The binder covered a mostly helical patch on the DUF4440 domain-containing protein from Nitrosomonas, along with a nearby loop and a little of a strand. This surface mixed small and medium hydrophobic side chains with asparagines, glutamines and charged groups. Every structure and binding effect described here was computed, and none was measured.

Target sequence: MELQGIAEHIKQRELELLQTNWRANPALINDWLSADFEEIGNDGKISQRVDVVNWLLNKDNAIRWSLTDFRIKALTDGLIVAVYFAKKCNDPSSTSKGSIRTSIWQHQGNHWKMVFHQATKRLET

Starting minibinder, 63 residues: GKRLTAEAEIIRDLNGQAYVAAFFTLEVDGEKRYIYWEKALEYGTPEEAARLVAEKAREILAQ

Predicted starting complex, target first:
């Protein structure tokens, strides 16, 4: 798979994670999130995998996300770092200007799984 | 009344530590709540995982 094809695949998996209604088949989350997964939020707190999976099961599934400036670094075969800008498109209660995201994806078995995610609020320029 | 269902599987981290990953759906008077729970396994066997899930199910139903 060409590097550009991998980037598009990972971007699609990022969008699927954010936008899928996982309640119908919740165990499929294990195909997206590694058992080692952890996350650092905008508030500087480390969220454990259990917290993120509970969030995924209870999120507002009508929210749409825009991922732009999506780029990857292929560190090895089967290990990539993704960097991108993320913004909610249709949440009228949100005043957020979006965030810069870093995630690390690893090919485990038959799937690319996220092992790490960090969000940083976008600085105004 | 209350009705609880669970789906579970064993997952492993990069160090080889096994966990049971359990997805509970709790229905009370037709209203559903979705609860995820995971726990490290000592032996990593399906029998151990099933016992822990049953224990957690009893805790959820008792609330």
């Amino acid at each position: 798979m060409e590097l550009q094809g991998i980037a598009e695949h990972i971007k699609q998996r990022e969008l699927e994670l954010l936008q899928t209604n996982w309640r119908a088949n919740p165990a499929l989350i294990n195909d997206w999130l590694s058992a080692d997964f952890e996350e650092i939020g905008n508030d500087g707190k480390i969220s454990q995998r259990v917290d993120v999976v509970n969030w995924l099961l209870n999120k507002d599934n009508a929210i749409r996300w825009s991922l732009t400036d999506f780029r990857i670094k292929a560190l090895t075969d089967g290990l990539i770092v993704a960097v991108y800008f993320a913004k909610k498109c249709n949440d009228p209660s949100s005043t957020s200007k979006g965030s810069i995201r870093t995630s690390i994806w690893q090919h485990q078995g038959n799937h690319w799984k996220m092992v790490f995610h960090q969000a940083t609020k976008r600085l105004e320029t | 009344g209350k009705r609880l269902t669970a789906e579970a599987e064993i997952i492993r981290d990069l160090n080889g530590q096994a966990y049971v990953a359990a997805f509970f759906t709790l229905e009370v008077d037709g209203e559903k709540r979705y609860i995820y729970w995971e726990k490290a396994l000592e032996y990593g066997t399906p029998e151990e995982a099933a016992r822990l899930v049953a224990e957690k199910a009893r805790e959820i139903l008792a609330q």

The binder met the target mainly through three strands. Each variant was made from the best design up to that point, called the reference, and compared with it.

## Variant 1

Glu9Asn, Asp13Gly and Tyr34Gln within the binding region were predicted to strongly disfavor binding. Binder Glu9 had hydrogen-bonded to target Asn30 and binder Asp13 had rested against target Ala35, whereas their replacements only grazed the surface. On the third strand, Gln34 kept Tyr34's contact with target Arg23 and reached Leu57, but lost the backbone hydrogen bond to target Asn58. Any of these losses could have mattered, and the starting design remained the reference.

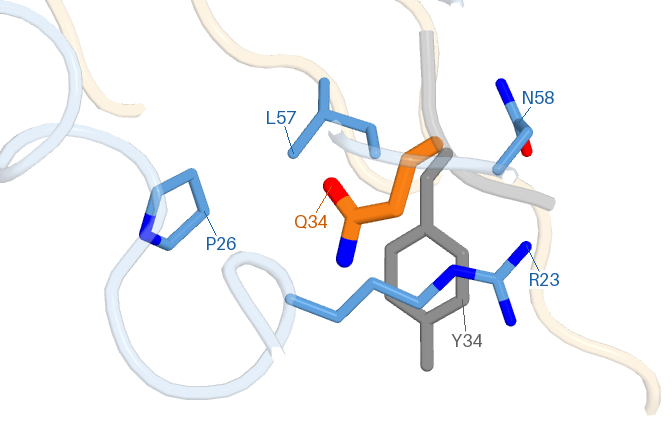
Tyr34Gln beside target Arg23, Pro26, Leu57 and Asn58, with the old side chain in gray, the new one in orange and target residues in blue. In every panel, a dashed line is a polar contact in that particular model; the discussion ignores those that don't recur across predictions.

## Variant 2

Glu9Asp rendered the binder more potent in predicted binding. This first-strand residue kept its hydrogen bond to target Asn30 while giving up its packing against that residue. Aspartate carries the same charge on a shorter, less flexible arm, so it may have made the bond at a lower cost in ordering. The edit was carried forward.

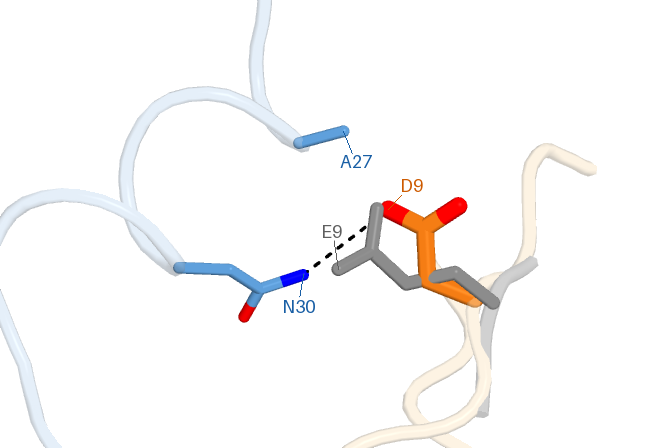
Glu9Asp near target Ala27 and Asn30.

## Variant 3

With Glu38Trp, the binder was expected to bind far less tightly. Glu38, on the third strand, had formed a salt bridge with target Arg49 and leaned on target Val50. With tryptophan there, the binder could not be placed reliably on the target. Lost charge pairing and added bulk were both plausible causes, and the edit was dropped.

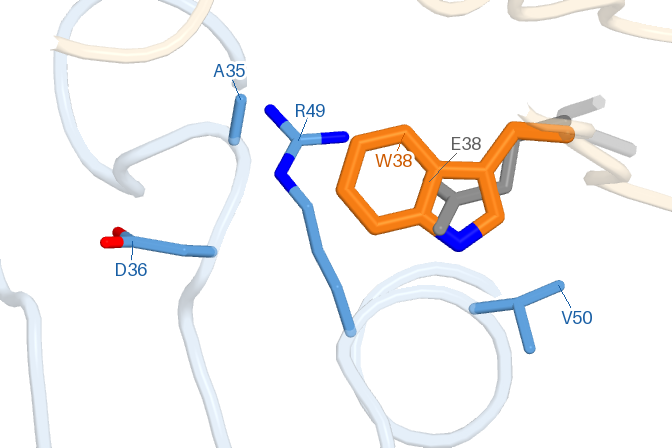
Glu38Trp with target Ala35, Asp36, Arg49 and Val50.

## Variant 4

The computed outcome of Phe23Leu was a large loss of binding. From the binder's second strand, Phe23 had lain against target Pro26, Ala27 and Leu57, and the variant had no dependable binding mode. Leucine is also hydrophobic, which suggested that this patch needed the reach or flat face of the ring. Phe23 stayed.

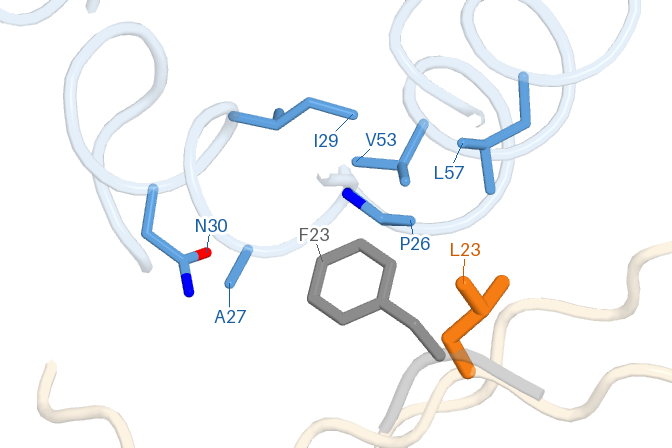
Phe23Leu among target Pro26, Ala27, Ile29, Asn30, Val53 and Leu57.

## Variant 5

Together, Leu14Lys, Phe23Met and Tyr34Ser heavily disfavored modelled binding. In the reference, the binder's loop residue Leu14 touched target Asp36 and made a backbone hydrogen bond to it, while the two rings covered target Arg23, Pro26, Ala27 and Leu57. The new complex was too uncertain to read. Removing both aromatics probably cost packing, though no edit could be singled out, and none was kept.

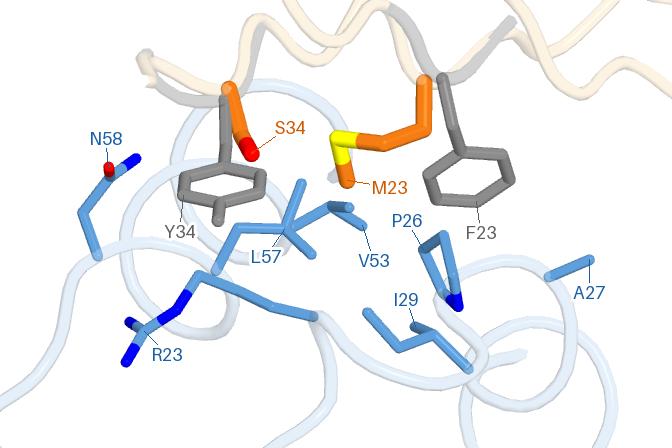
Phe23Met and Tyr34Ser, laid onto the earlier design's pose, near target Arg23, Pro26, Ala27 and Leu57.

## Variant 6

Asp13Ile was predicted to make the binder much less potent at binding. Binder Asp13, on the first strand, sat against target Ala35 and close to the like charge of target Asp36. Removing that repulsion might have seemed helpful, yet no convincing complex emerged. The contacts did not explain this result, and Asp13 was retained.

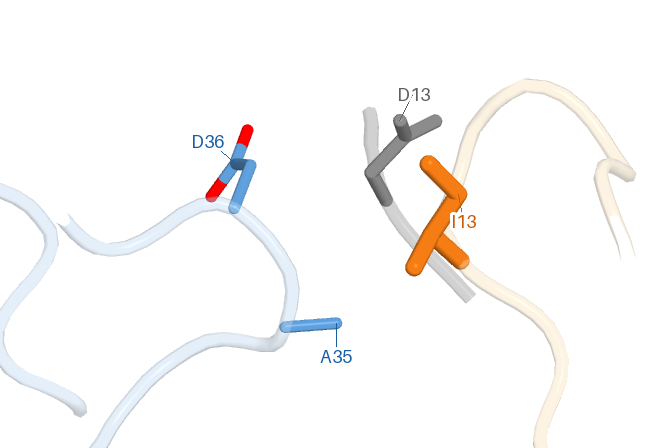
Asp13Ile next to target Ala35 and Asp36.

## Variant 7

With Ile11Val, the modelled binder appeared to hold the target far less tightly. Ile11 had reached from the first strand to target Asn30 and Ala35. Valine is just one carbon smaller, but it left the binder's position unresolved, suggesting that the side chain's full length was needed to fill the space. The reference was unchanged.

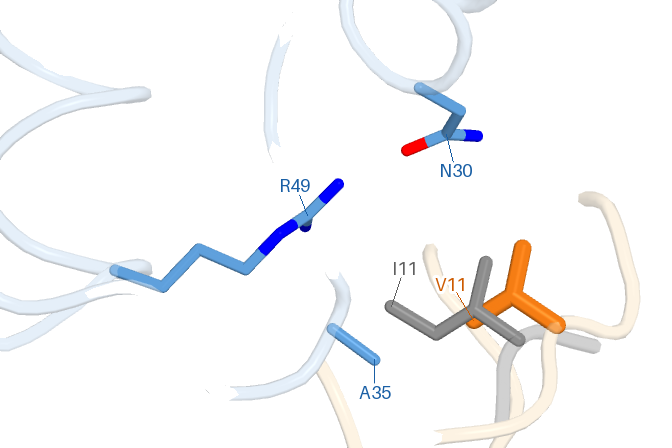
Ile11Val with target Asn30, Ala35 and Arg49.

## Variant 8

Glu7Arg, Trp37Asn and Glu38Ile resulted in a large predicted loss of binding. Binder Glu7 had contacted target Ala27, binder Trp37 had brushed target Val50, and binder Glu38 had paired with target Arg49. No trustworthy arrangement replaced these contacts. The binder had become more positive opposite an arginine-bearing surface, and losing the tryptophan might also have unsettled its fold. All three edits were discarded.

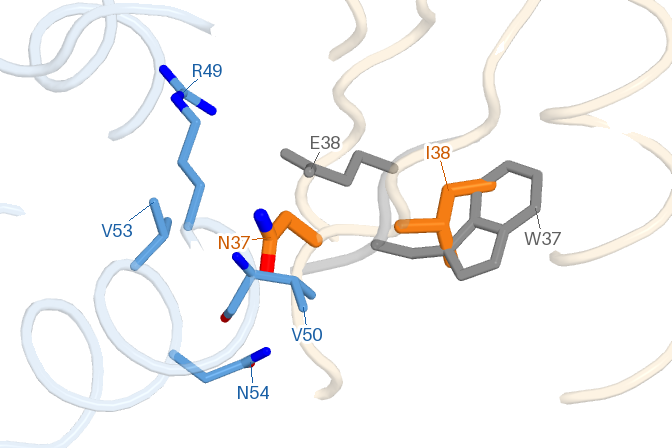
Glu38Ile and Trp37Asn, laid onto the earlier design's pose, by target Arg49, Val50, Val53 and Asn54.

## Variant 9

Leu14Val, Phe23Leu and Tyr36Asp at the interface were computed to disfavor binding severely. Binder Tyr36, on the third strand, had hydrogen-bonded to target Arg49, covered Val50 and Val53, and made a backbone hydrogen bond to Asn54. Aspartate would offer those valines little, although the variant's placement was too doubtful to show this. Phe23Leu had already been damaging alone, so the other edits' share was unknown. The set was rejected.

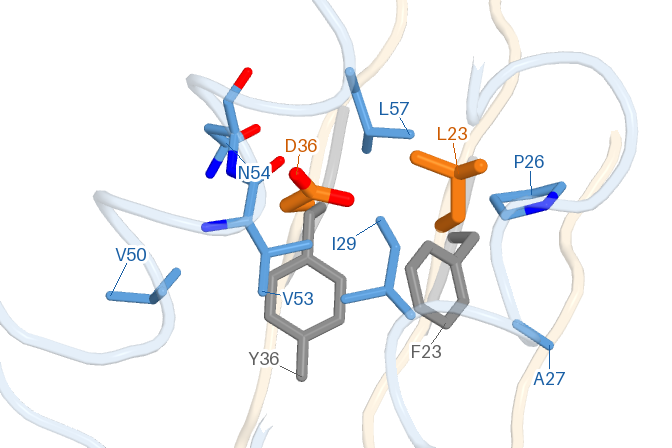
Tyr36Asp and Phe23Leu, laid onto the earlier design's pose, near target Pro26, Ala27, Val50 and Val53.

## Variant 10

Asp9Glu, Leu14Tyr and Glu38Leu left the binder far less potent in predicted binding. The first edit undid the earlier shortening opposite target Asn30, the second enlarged the loop residue beside target Asp36, and the third removed the acid paired with target Arg49. With no reliable complex to inspect, their effects could not be separated. The reference stood.

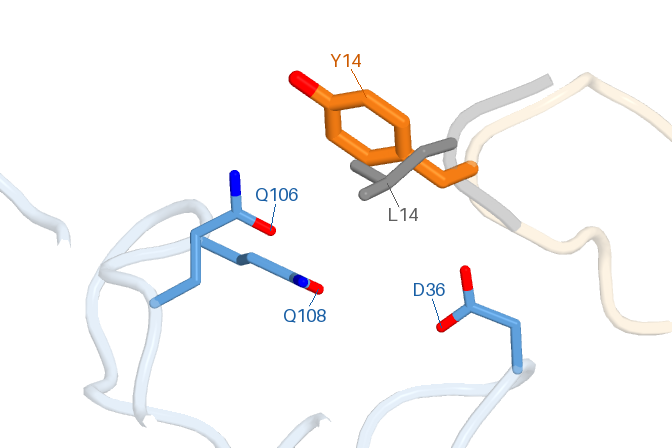
Leu14Tyr with target Asp36, Gln106 and Gln108.

## Variant 11

With Glu38Asp, the binder was predicted to bind more tightly. The shorter acid lost the salt bridge and only skimmed target Arg49 and Val50. Elsewhere, binder Asp13 settled against target Asp36 and binder Tyr19 against target Ala35, while binder Leu14 lost its packing and backbone bond with Asp36. The local contacts did not account for the gain, which may have come from a small repositioning that kept a negative charge near Arg49. Asp38 joined Asp9 in the reference.

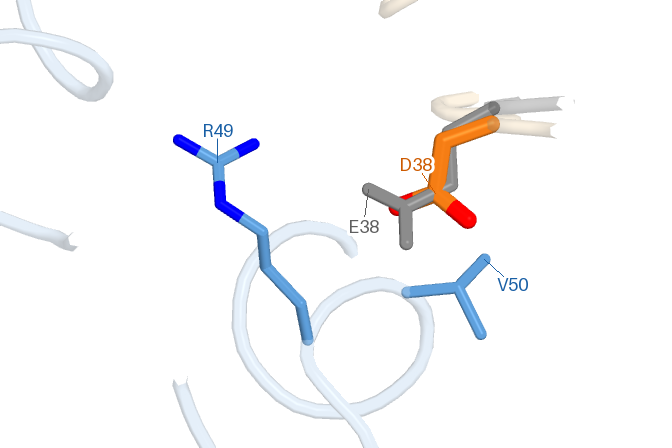
Glu38Asp facing target Arg49 and Val50.

## Variant 12

The outcome of Leu14Gly was no real change in computed binding. Binder Leu14 by now rested on target Gln106, and glycine left only a faint contact with target Asp36. Meanwhile, binder Phe23 gained packing against target Val53 and Leu57. Either the loop side chain contributed little or the ring's new contacts compensated. The edit was not adopted.

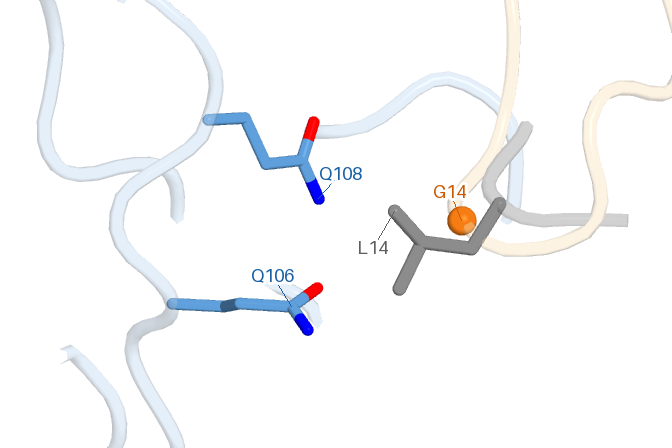
Leu14Gly near target Gln106 and Gln108.

## Variant 13

Glu7His, Leu14Phe and Tyr36Glu in the binding region were expected to work strongly against binding. Binder Glu7 had been only marginally in touch with target Pro26 and Ala27, and binder Leu14 had met target Gln106. Tyr36 had much more to lose, so putting a charge over target Val50 and Val53 was a reasonable suspect. The variant yielded no credible structure to check this against and was set aside.

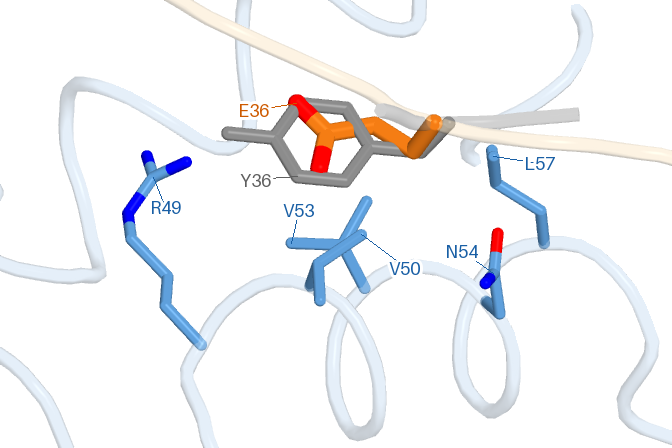
Tyr36Glu among target Arg49, Val50, Val53, Asn54 and Leu57.

## Variant 14

Asp9Leu, Asp13Trp and Tyr36Ile rendered the modelled binder much less potent at binding. In this reference, binder Asp9 only grazed target Ala27 and Asn30, while binder Asp13 lay against target Asp36. Both acids became hydrophobic, and isoleucine lacked the ring and hydroxyl that Tyr36 had presented to target Arg49, Val50 and Val53. How the variant would sit was unclear, as was the edit responsible. None was retained.

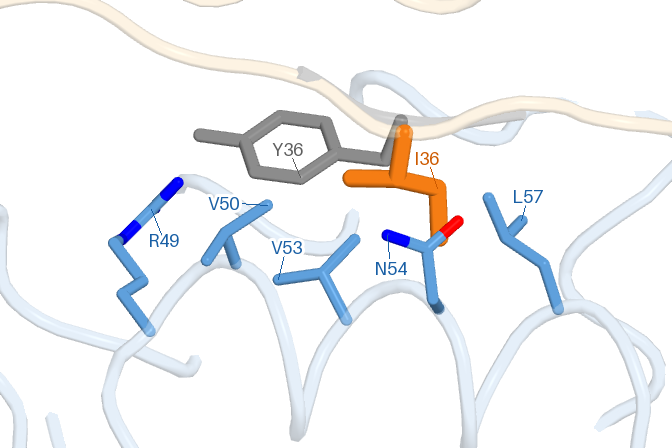
Tyr36Ile, laid onto the earlier design's pose, with target Arg49, Val50, Val53 and Asn54.

## Variant 15

With Leu14Ile, Tyr34Val and Asp38Pro, predicted binding was far less tight. Binder Ile14 made a backbone hydrogen bond to target Asp36, and binder Pro38 met target Val50. Binder Val34 touched target Arg23, Pro26 and Leu57 but lacked Tyr34's backbone bond to Asn58. The first strand gained packing, while binder Asp13, Tyr19 and Phe23 lost contacts with target Asp36, Ala35 and Asn30, respectively. This exchange did not obviously explain so large a drop, though proline may have strained the third strand. The edits were dropped.

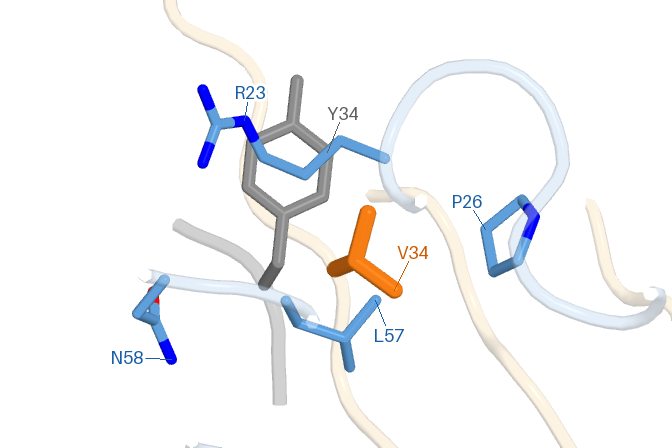
Tyr34Val beside target Arg23, Pro26, Leu57 and Asn58.

## Variant 16

Ile11Asp led to a large loss of computed binding. Binder Ile11 had been seated against target Ala35, and with aspartate the binder found no well-defined position. Taken with the valine result, this pointed to a need for sufficient hydrophobic bulk here. Ile11 remained.

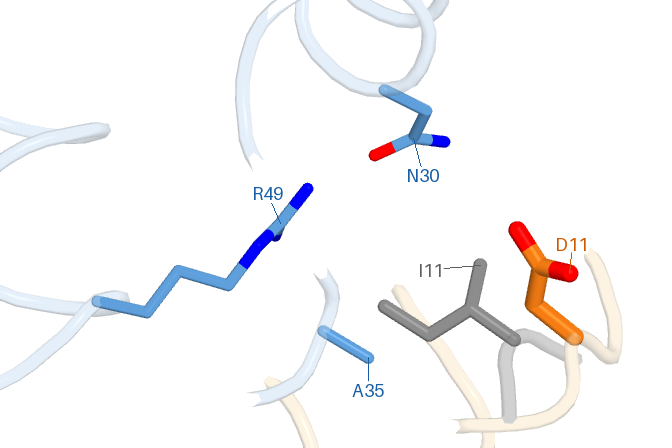
Ile11Asp near target Asn30, Ala35 and Arg49.

## Variant 17

Phe23Leu, now tried in the reference carrying Asp38, was predicted to strongly disfavor binding. The ring had been covering target Pro26, Ala27 and Asn30, and leucine again left the complex uncertain. The same result in two backgrounds strengthened the inference that ring size or shape mattered. Phe23 was kept.

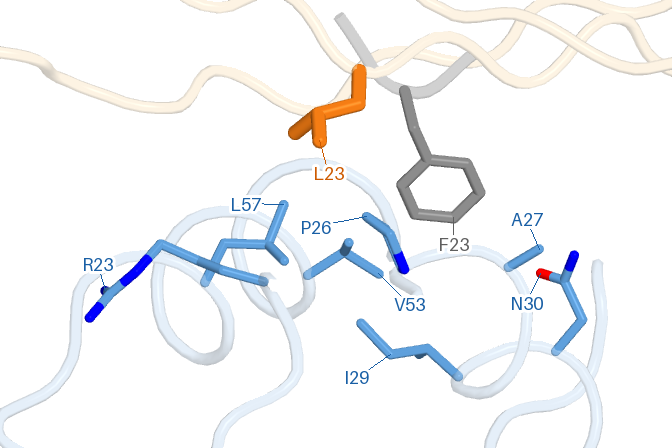
Phe23Leu with target Pro26, Ala27, Ile29, Asn30 and Val53.

## Variant 18

Glu7Ile, Ala21Ser and Tyr34Trp made the binder more potent in modelled binding. On the second strand, Ala21 had hardly reached target Asn30 and Arg49, whereas Ser21 hydrogen-bonded to Asn30. Binder Trp34 lost the backbone bond to target Asn58 but spread its larger ring across target Arg23 and Leu57. Binder Ile7 stayed peripheral near target Ala27, and binder Phe23 gained contacts with target Ile29 and Val53. The new bond and broader packing were both plausible contributors, but no edit was tested alone. All three were carried forward.

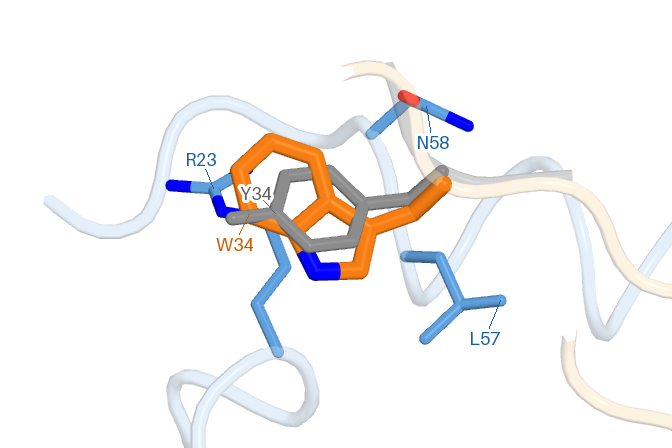
Tyr34Trp beside target Arg23, Leu57 and Asn58.

## The final design and what the target wanted

The best design overall was variant 18, carrying Glu7Ile, Glu9Asp, Ala21Ser, Tyr34Trp and Glu38Asp. It was predicted to bind far better than the start, with a confidently modelled interface.

Final sequence: GKRLTAIADIIRDLNGQAYVSAFFTLEVDGEKRWIYWDKALEYGTPEEAARLVAEKAREILAQ

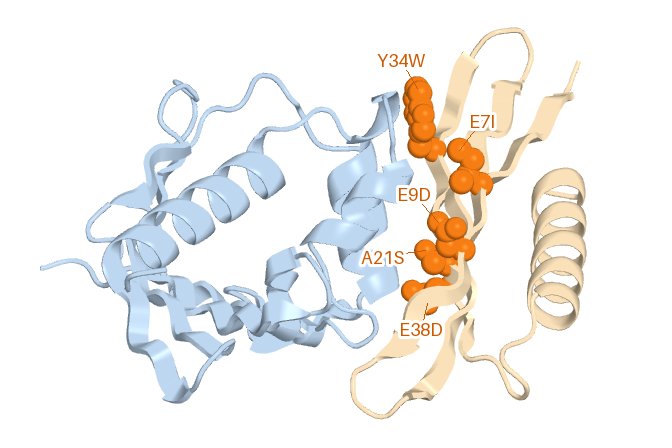
The whole final complex, with the target in pale blue, the binder in pale orange and side chains that differ from the start as orange spheres.

The predictions favored a binder with aromatic side chains over the target's helices. Binder Phe23 had the clearest support and ended up covering target Pro26, Ala27, Ile29, Asn30 and Val53. Binder Tyr36 lay over target Val50 and Val53 while bonding to Arg49 and Asn54, and binder Trp34 spanned target Arg23 and Leu57, although these two positions were only edited in combinations. Opposite target Ala35, a full-sized isoleucine was preferred at binder position 11.

Around that core, the predictions favored short polar side chains on the binder: Asp9 and, as part of a combined edit, Ser21 near target Asn30, Asp38 near target Arg49, and Asp13 despite the neighboring target acid. The side chain of binder Leu14 appeared dispensable. The changes to avoid, on this computed evidence, were shrinking Ile11 or Phe23, making positions 13 or 38 hydrophobic and, less certainly, taking the rings away from positions 34 and 36.